# Shaping a minibinder for a bAvd-like domain

The target is a bAvd-like domain-containing protein from Candidatus Doudnabacteria.

Target sequence: MPITTPPQRNFETLNLPALQKLSSGFKLWNNYLPRIPRLIRYSLGEKISSLFIDILELLLIAGYSDKQNKLPILQKASIKLDLLKYFLQTAFELKAIDNNKLAALAVPLADVGRQLGGWLRDLAKQTPPN

Starting binder sequence: HPRPTVLLEFMADIIYAVQEVRRTGDLEGVARVYARALREAYSAEDAARIAEMLRRQGDEEFGRNVEKLLTGSEEEALGAMRALIRRLSSV

Every structure here is a computed model, and every binding outcome is a prediction rather than a measurement.

## The binder's first helix and its neighbours

Is the binder predicted to be worse after L7Q+M11P+L54D than the parent sequence, meaning the best design so far? Yes, far worse. In the parent, binder L7 and M11 together cover target F92, N99, L102 and A103, while binder L54 only grazes that surface. The mutant cannot be placed reliably. Proline may disrupt the first helix, and polar groups may suit this patch poorly, but the causes cannot be separated.

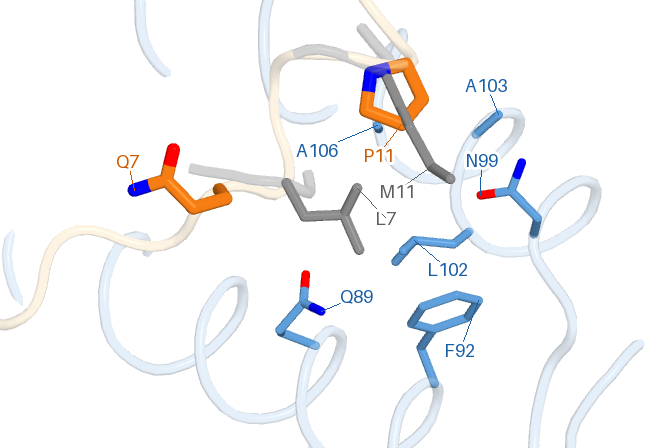
L7Q+M11P near target F92, L102 and A103, with old side chains gray, new ones orange and target residues blue. Each close-up shows one of several predicted models, with close polar atoms joined by dashes; the text follows the consensus of the predictions, so the two can differ.

What's the likely effect of P4F+I15F? A predicted loss in binding. Binder position 4, in the opening loop, still meets target Y86, and position 15 still meets target A103 and V107. However, binder L88 and V91 both lose A103, so a ring at 15 may crowd its neighbours away.

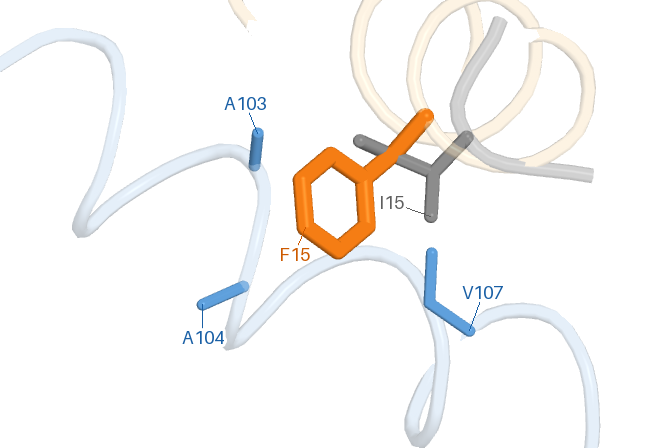
I15F beside target A103, A104 and V107.

Suppose L8F+I15M+V91L were present. Would this become a poorer binder? No, it is predicted to be a better one, and it becomes the parent sequence. Binder F8 keeps most of leucine's partners and also reaches target L109, plausibly filling a hydrophobic hollow more fully. Binder M15 stays on target A103 and V107, while L91, at the binder's end, keeps target N100 and A103 but leaves A104. The credit belongs to the three together.

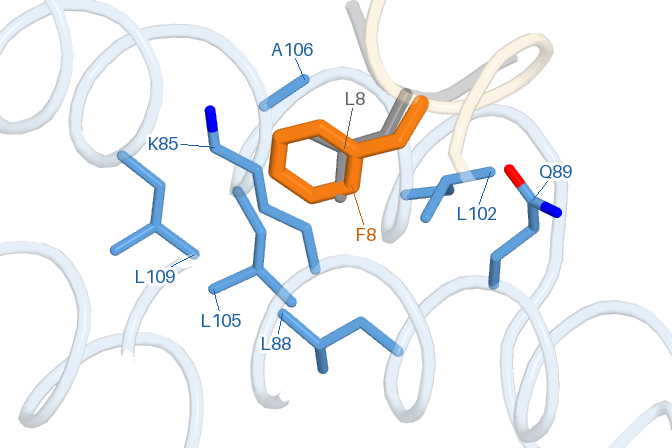
L8F among target K85, L88, L102, A106 and L109.

Is the predicted effect of A12R+Q57I+R87E on affinity positive, negative, or null? Strongly negative. Binder A12 rests on target A106. Arginine there extends to target A110, while binder Y16 loses both A110 and its hydrogen bonds to target D111, suggesting that the long side chain displaces the tyrosine. Binder I57 also gives up a hydrogen bond to the backbone of target E93, and position 87 remains peripheral.

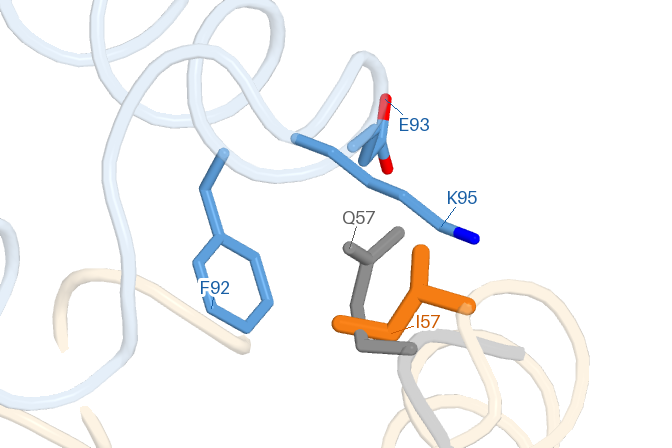
Q57I beside target F92, E93 and K95.

Would the F8Y+L54A+L91M mutant be preferred over the parent sequence for engaging the target? No, the parent is expected to bind far better. Binder Y8 hydrogen-bonds to the target backbone at A106 and A110 but leaves L88 and L102, so satisfying the hydroxyl may pull the ring from its hydrophobic seat. Binder A54 largely lets go of target F92, and binder M91 trades target A103 for A104.

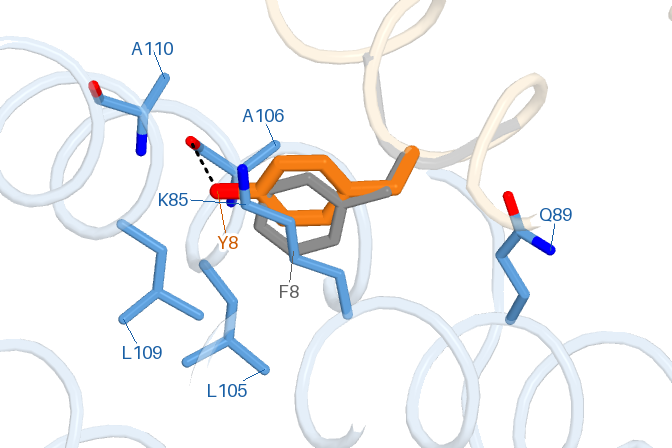
F8Y near target A106, L109 and A110, with the parent overlaid on the mutant's pose.

Weaker or stronger: the binder with L7I+A12E+M15Q? Much weaker, in the prediction. Binder E12 gains a salt bridge to target K85, and binder Q15 a hydrogen bond to the backbone of target A103. Yet binder I7 loses target L102, and binder Y16 again loses its bonds to target D111. The new polar contacts probably fail to repay the cost of shedding water against a mostly nonpolar surface.

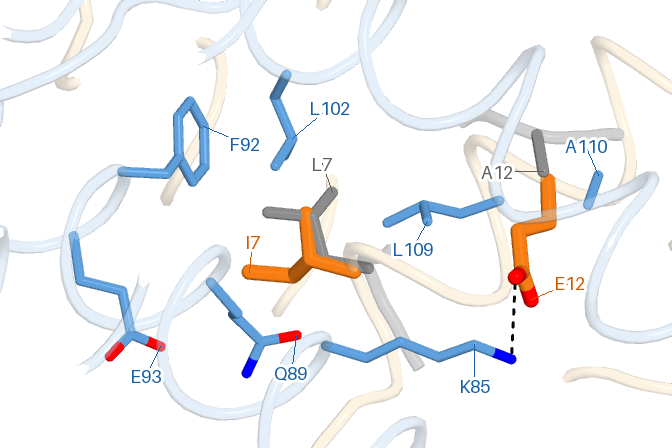
L7I+A12E near target K85, F92, L102 and A110.

## Around target A103 and A106

Is the binder predicted to be worse after L88T+L91I than the parent sequence? Yes, it is. Both leucines, near the binder's C-terminus, lie against target A103. The shorter threonine hardly reaches it, and isoleucine keeps only target N100. Uncovering that alanine is a plausible cost.

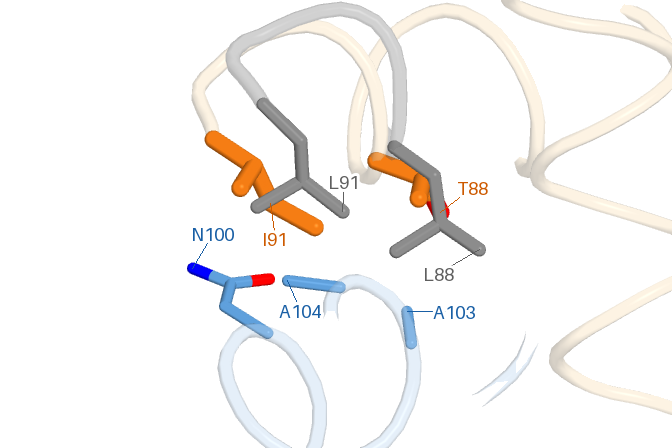
L88T+L91I beside target N100, A103 and A104.

What's the likely effect of M11Y+M15W? A large predicted loss in binding. The parent's two flexible methionines share target A103, with position 11 also on target N99 and L102, and position 15 on V107. No dependable complex emerges for the mutant, so we can only infer that two bulky rings do not fit here.

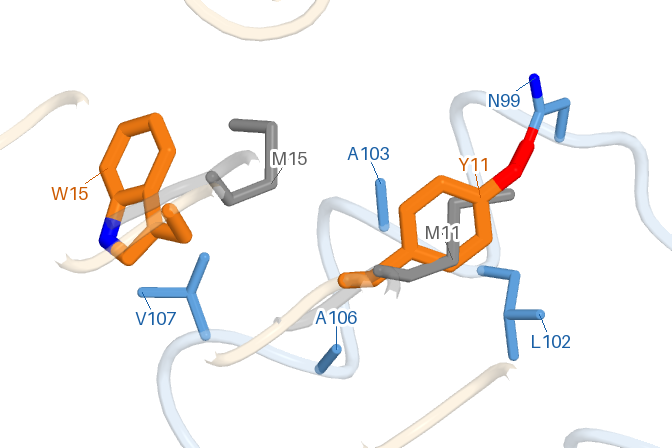
M11Y+M15W near target N99, L102, A103 and V107.

Suppose the binder carried A12I+F62L+L91A. Would it be a poorer binder? Yes, a far poorer one by prediction, again with no trustworthy placement. In the parent, binder A12 touches target A106, binder F62 touches N99, and binder L91 touches N100 and A103. Arginine, glutamate and now isoleucine at 12 all accompany large losses, which suggests a tight space, although none is tested alone.

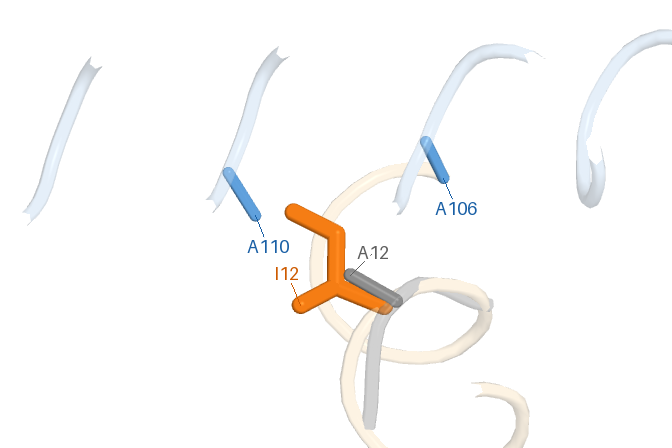
A12I near target A106 and A110, with the mutant overlaid on the parent's pose.

## The flanks at target D111 and F92

Is the computed effect of Q19R+Q57R on affinity positive, negative, or null? Positive, and both replacements enter the parent sequence. Binder Q19, on the first helix, only brushes target V107, whereas arginine forms a salt bridge with target D111, despite the positive target K21 nearby. On the binder's third helix, R57 hydrogen-bonds to the target backbone at F92 and I97 instead of E93. Either replacement could supply the gain.

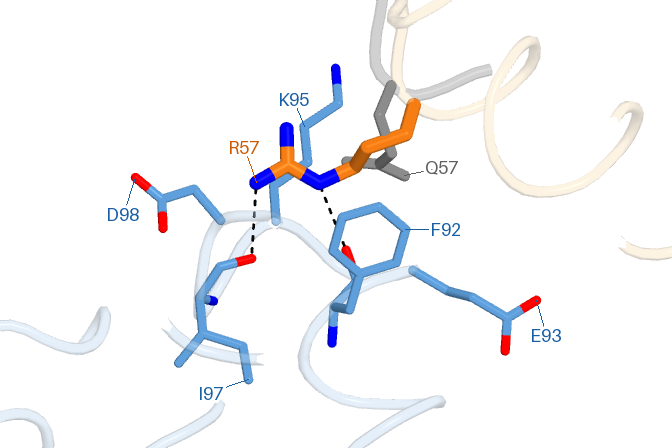
Q57R beside target F92, E93, K95 and I97.

Would the F8L+Y16F mutant be preferred over the parent sequence? No, the parent is predicted to bind better. Binder L8 falls short of target L109. Binder F16 still lies against target A110, D111 and R114, but without a hydroxyl it makes no hydrogen bonds to D111. Both losses may contribute.

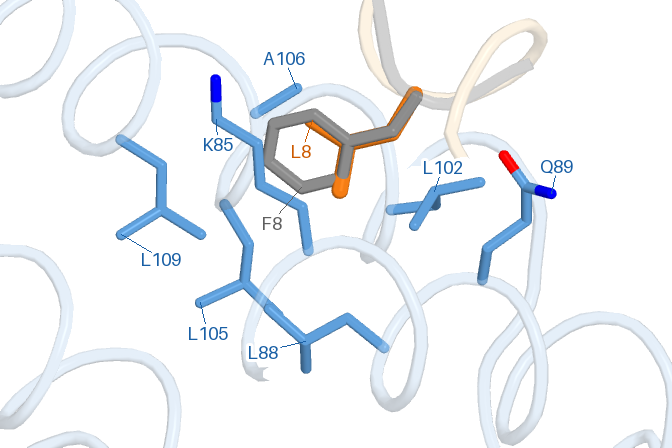
F8L among target L88, L102, A106 and L109.

Weaker or stronger: the binder with E9M+Y16M+L91I? Much weaker, as modelled. Binder M16 abandons the tyrosine's site on target A110, D111 and R114 for target P6 and V107. Binder M9 touches target K85 but cannot keep glutamate's salt bridge, and binder positions 88 and 91 both lose target A103. The damage is probably spread over several sites.

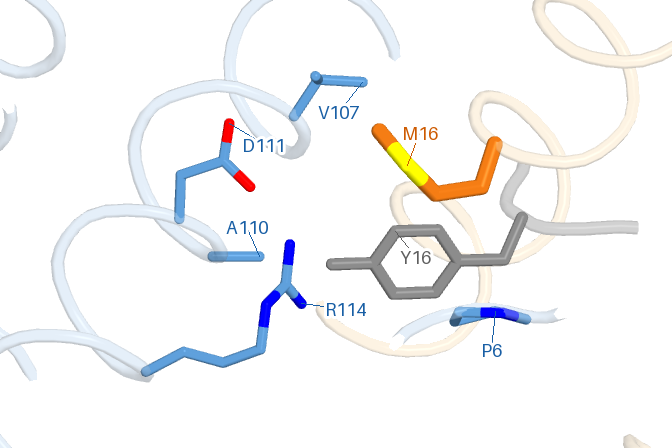
Y16M with target P6, V107, A110, D111 and R114.

Is the binder worse after M11I+R57G than the parent sequence? No, it is predicted to bind better, and it becomes the new parent. Binder I11 keeps only target A103, and glycine gives up arginine's hydrogen bonds to the target backbone. Meanwhile binder V6 and F8 gain contacts with target Q89, and binder R56 settles against target E93. The contacts do not readily explain the gain, but they suggest that a side chain at 57 is dispensable here.

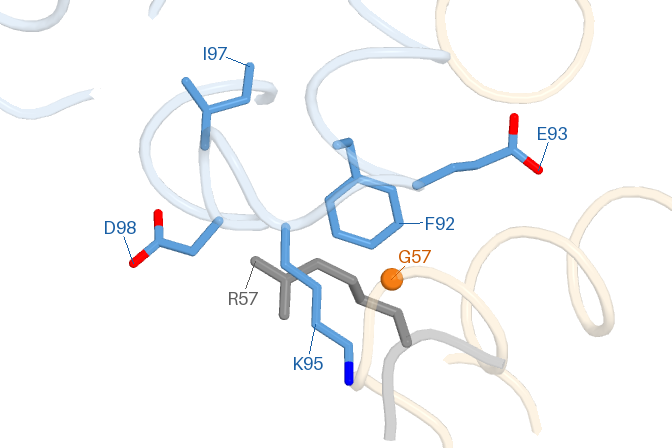
R57G beside target F92, E93, K95 and I97.

## The hollow between target K85 and L109

What's the likely effect of F8V+R56M? A predicted loss in binding. Binder V8 keeps target K85, Q89, L102 and A106 but misses L109. Binder M56, on the third helix, still touches target E93 but has no charge for the salt bridge. Shorter reach and the missing ion pair are both reasonable explanations.

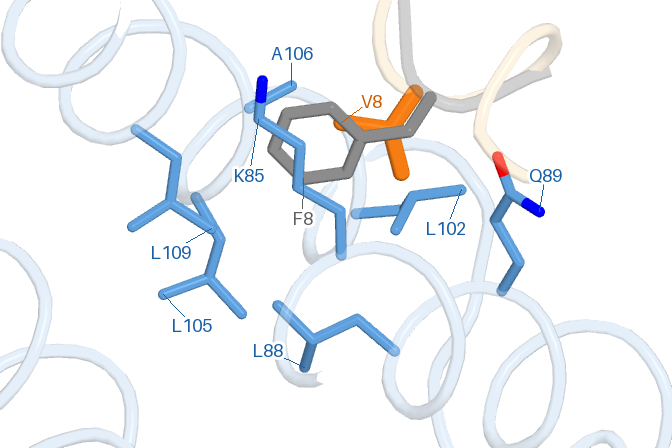
F8V among target K85, Q89, L102, A106 and L109.

Suppose F8Y+E9L+R56M were present. Would the binder become poorer? Yes, it is expected to be far poorer, and no reliable bound arrangement is found. In this parent, binder F8 occupies the hollow, binder R56 pairs with target E93, and binder E9 has no lasting partner. Both mutants with tyrosine at 8 fare very badly, hinting that the hydroxyl is unwelcome, though each carries other replacements.

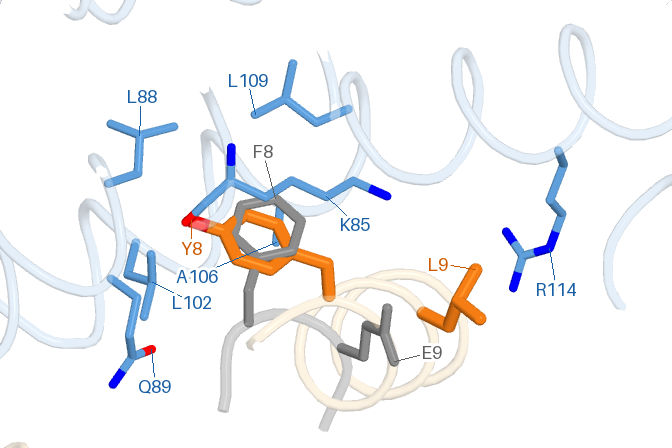
F8Y+E9L near target K85, L102, A106 and L109.

Is the predicted effect of F8M+M15L+Y16V on affinity positive, negative, or null? Negative. Binder M8 picks up target L88 but loses L109, while binder L15 keeps methionine's partners. Binder V16 makes no sustained contact, and binder R19 loses its salt bridge. Target D111 is thus deprived of both partners, which probably contributes to the loss.

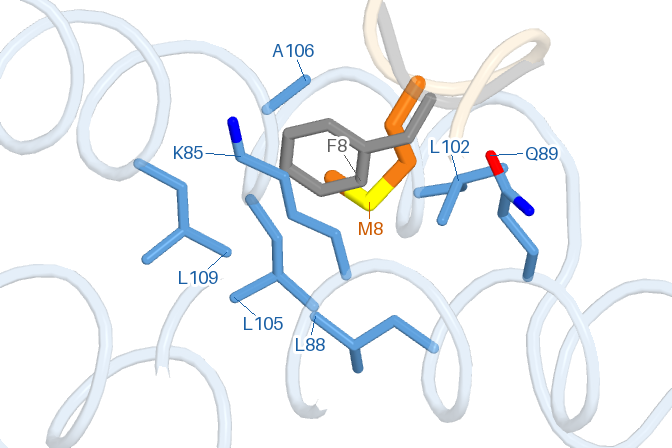
F8M among target K85, L88, L102, A106 and L109.

## The whole interface

The best design overall carries L8F+M11I+I15M+Q19R+Q57G+V91L relative to the start. It is predicted to bind far better than the starting binder, and its interface is modelled with confidence.

Final binder sequence: HPRPTVLFEFIADIMYAVREVRRTGDLEGVARVYARALREAYSAEDAARIAEMLRRGGDEEFGRNVEKLLTGSEEEALGAMRALIRRLSSL

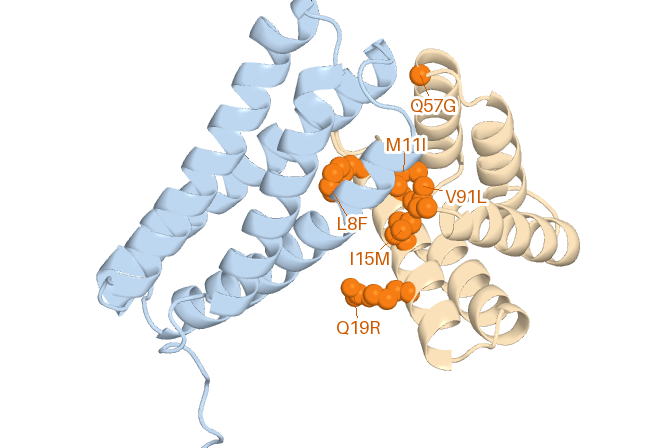
The final complex, with the target pale blue, the binder pale orange and the side chains that differ from the start as orange spheres.

So what does this target want? The predictions favor a binder whose first helix carries most of the interface, beginning with backbone hydrogen bonds to target Q89. Along that helix they favor leucine at 7 against target F92 and L102, phenylalanine at 8 reaching target L109, and a small alanine at 12 facing target A106. Binder positions 11 and 15 suit medium-sized, nonaromatic hydrophobic side chains over target A103 and V107.

At the edges, the predictions favor specific polar partners: binder Y16 and R19 for target D111, and binder R56 for target E93. Leucines at binder positions 88 and 91 help cover target A103, while position 57 can be glycine.

Because every mutant combines replacements, the warnings are inferences. The predictions disfavor proline within the first helix, rings at 11 or 15, anything larger at 12, and new polar groups on the binder's hydrophobic face. They also weigh against tyrosine or a smaller side chain at 8, and against any change that costs binder Y16 its hydrogen bonds to target D111.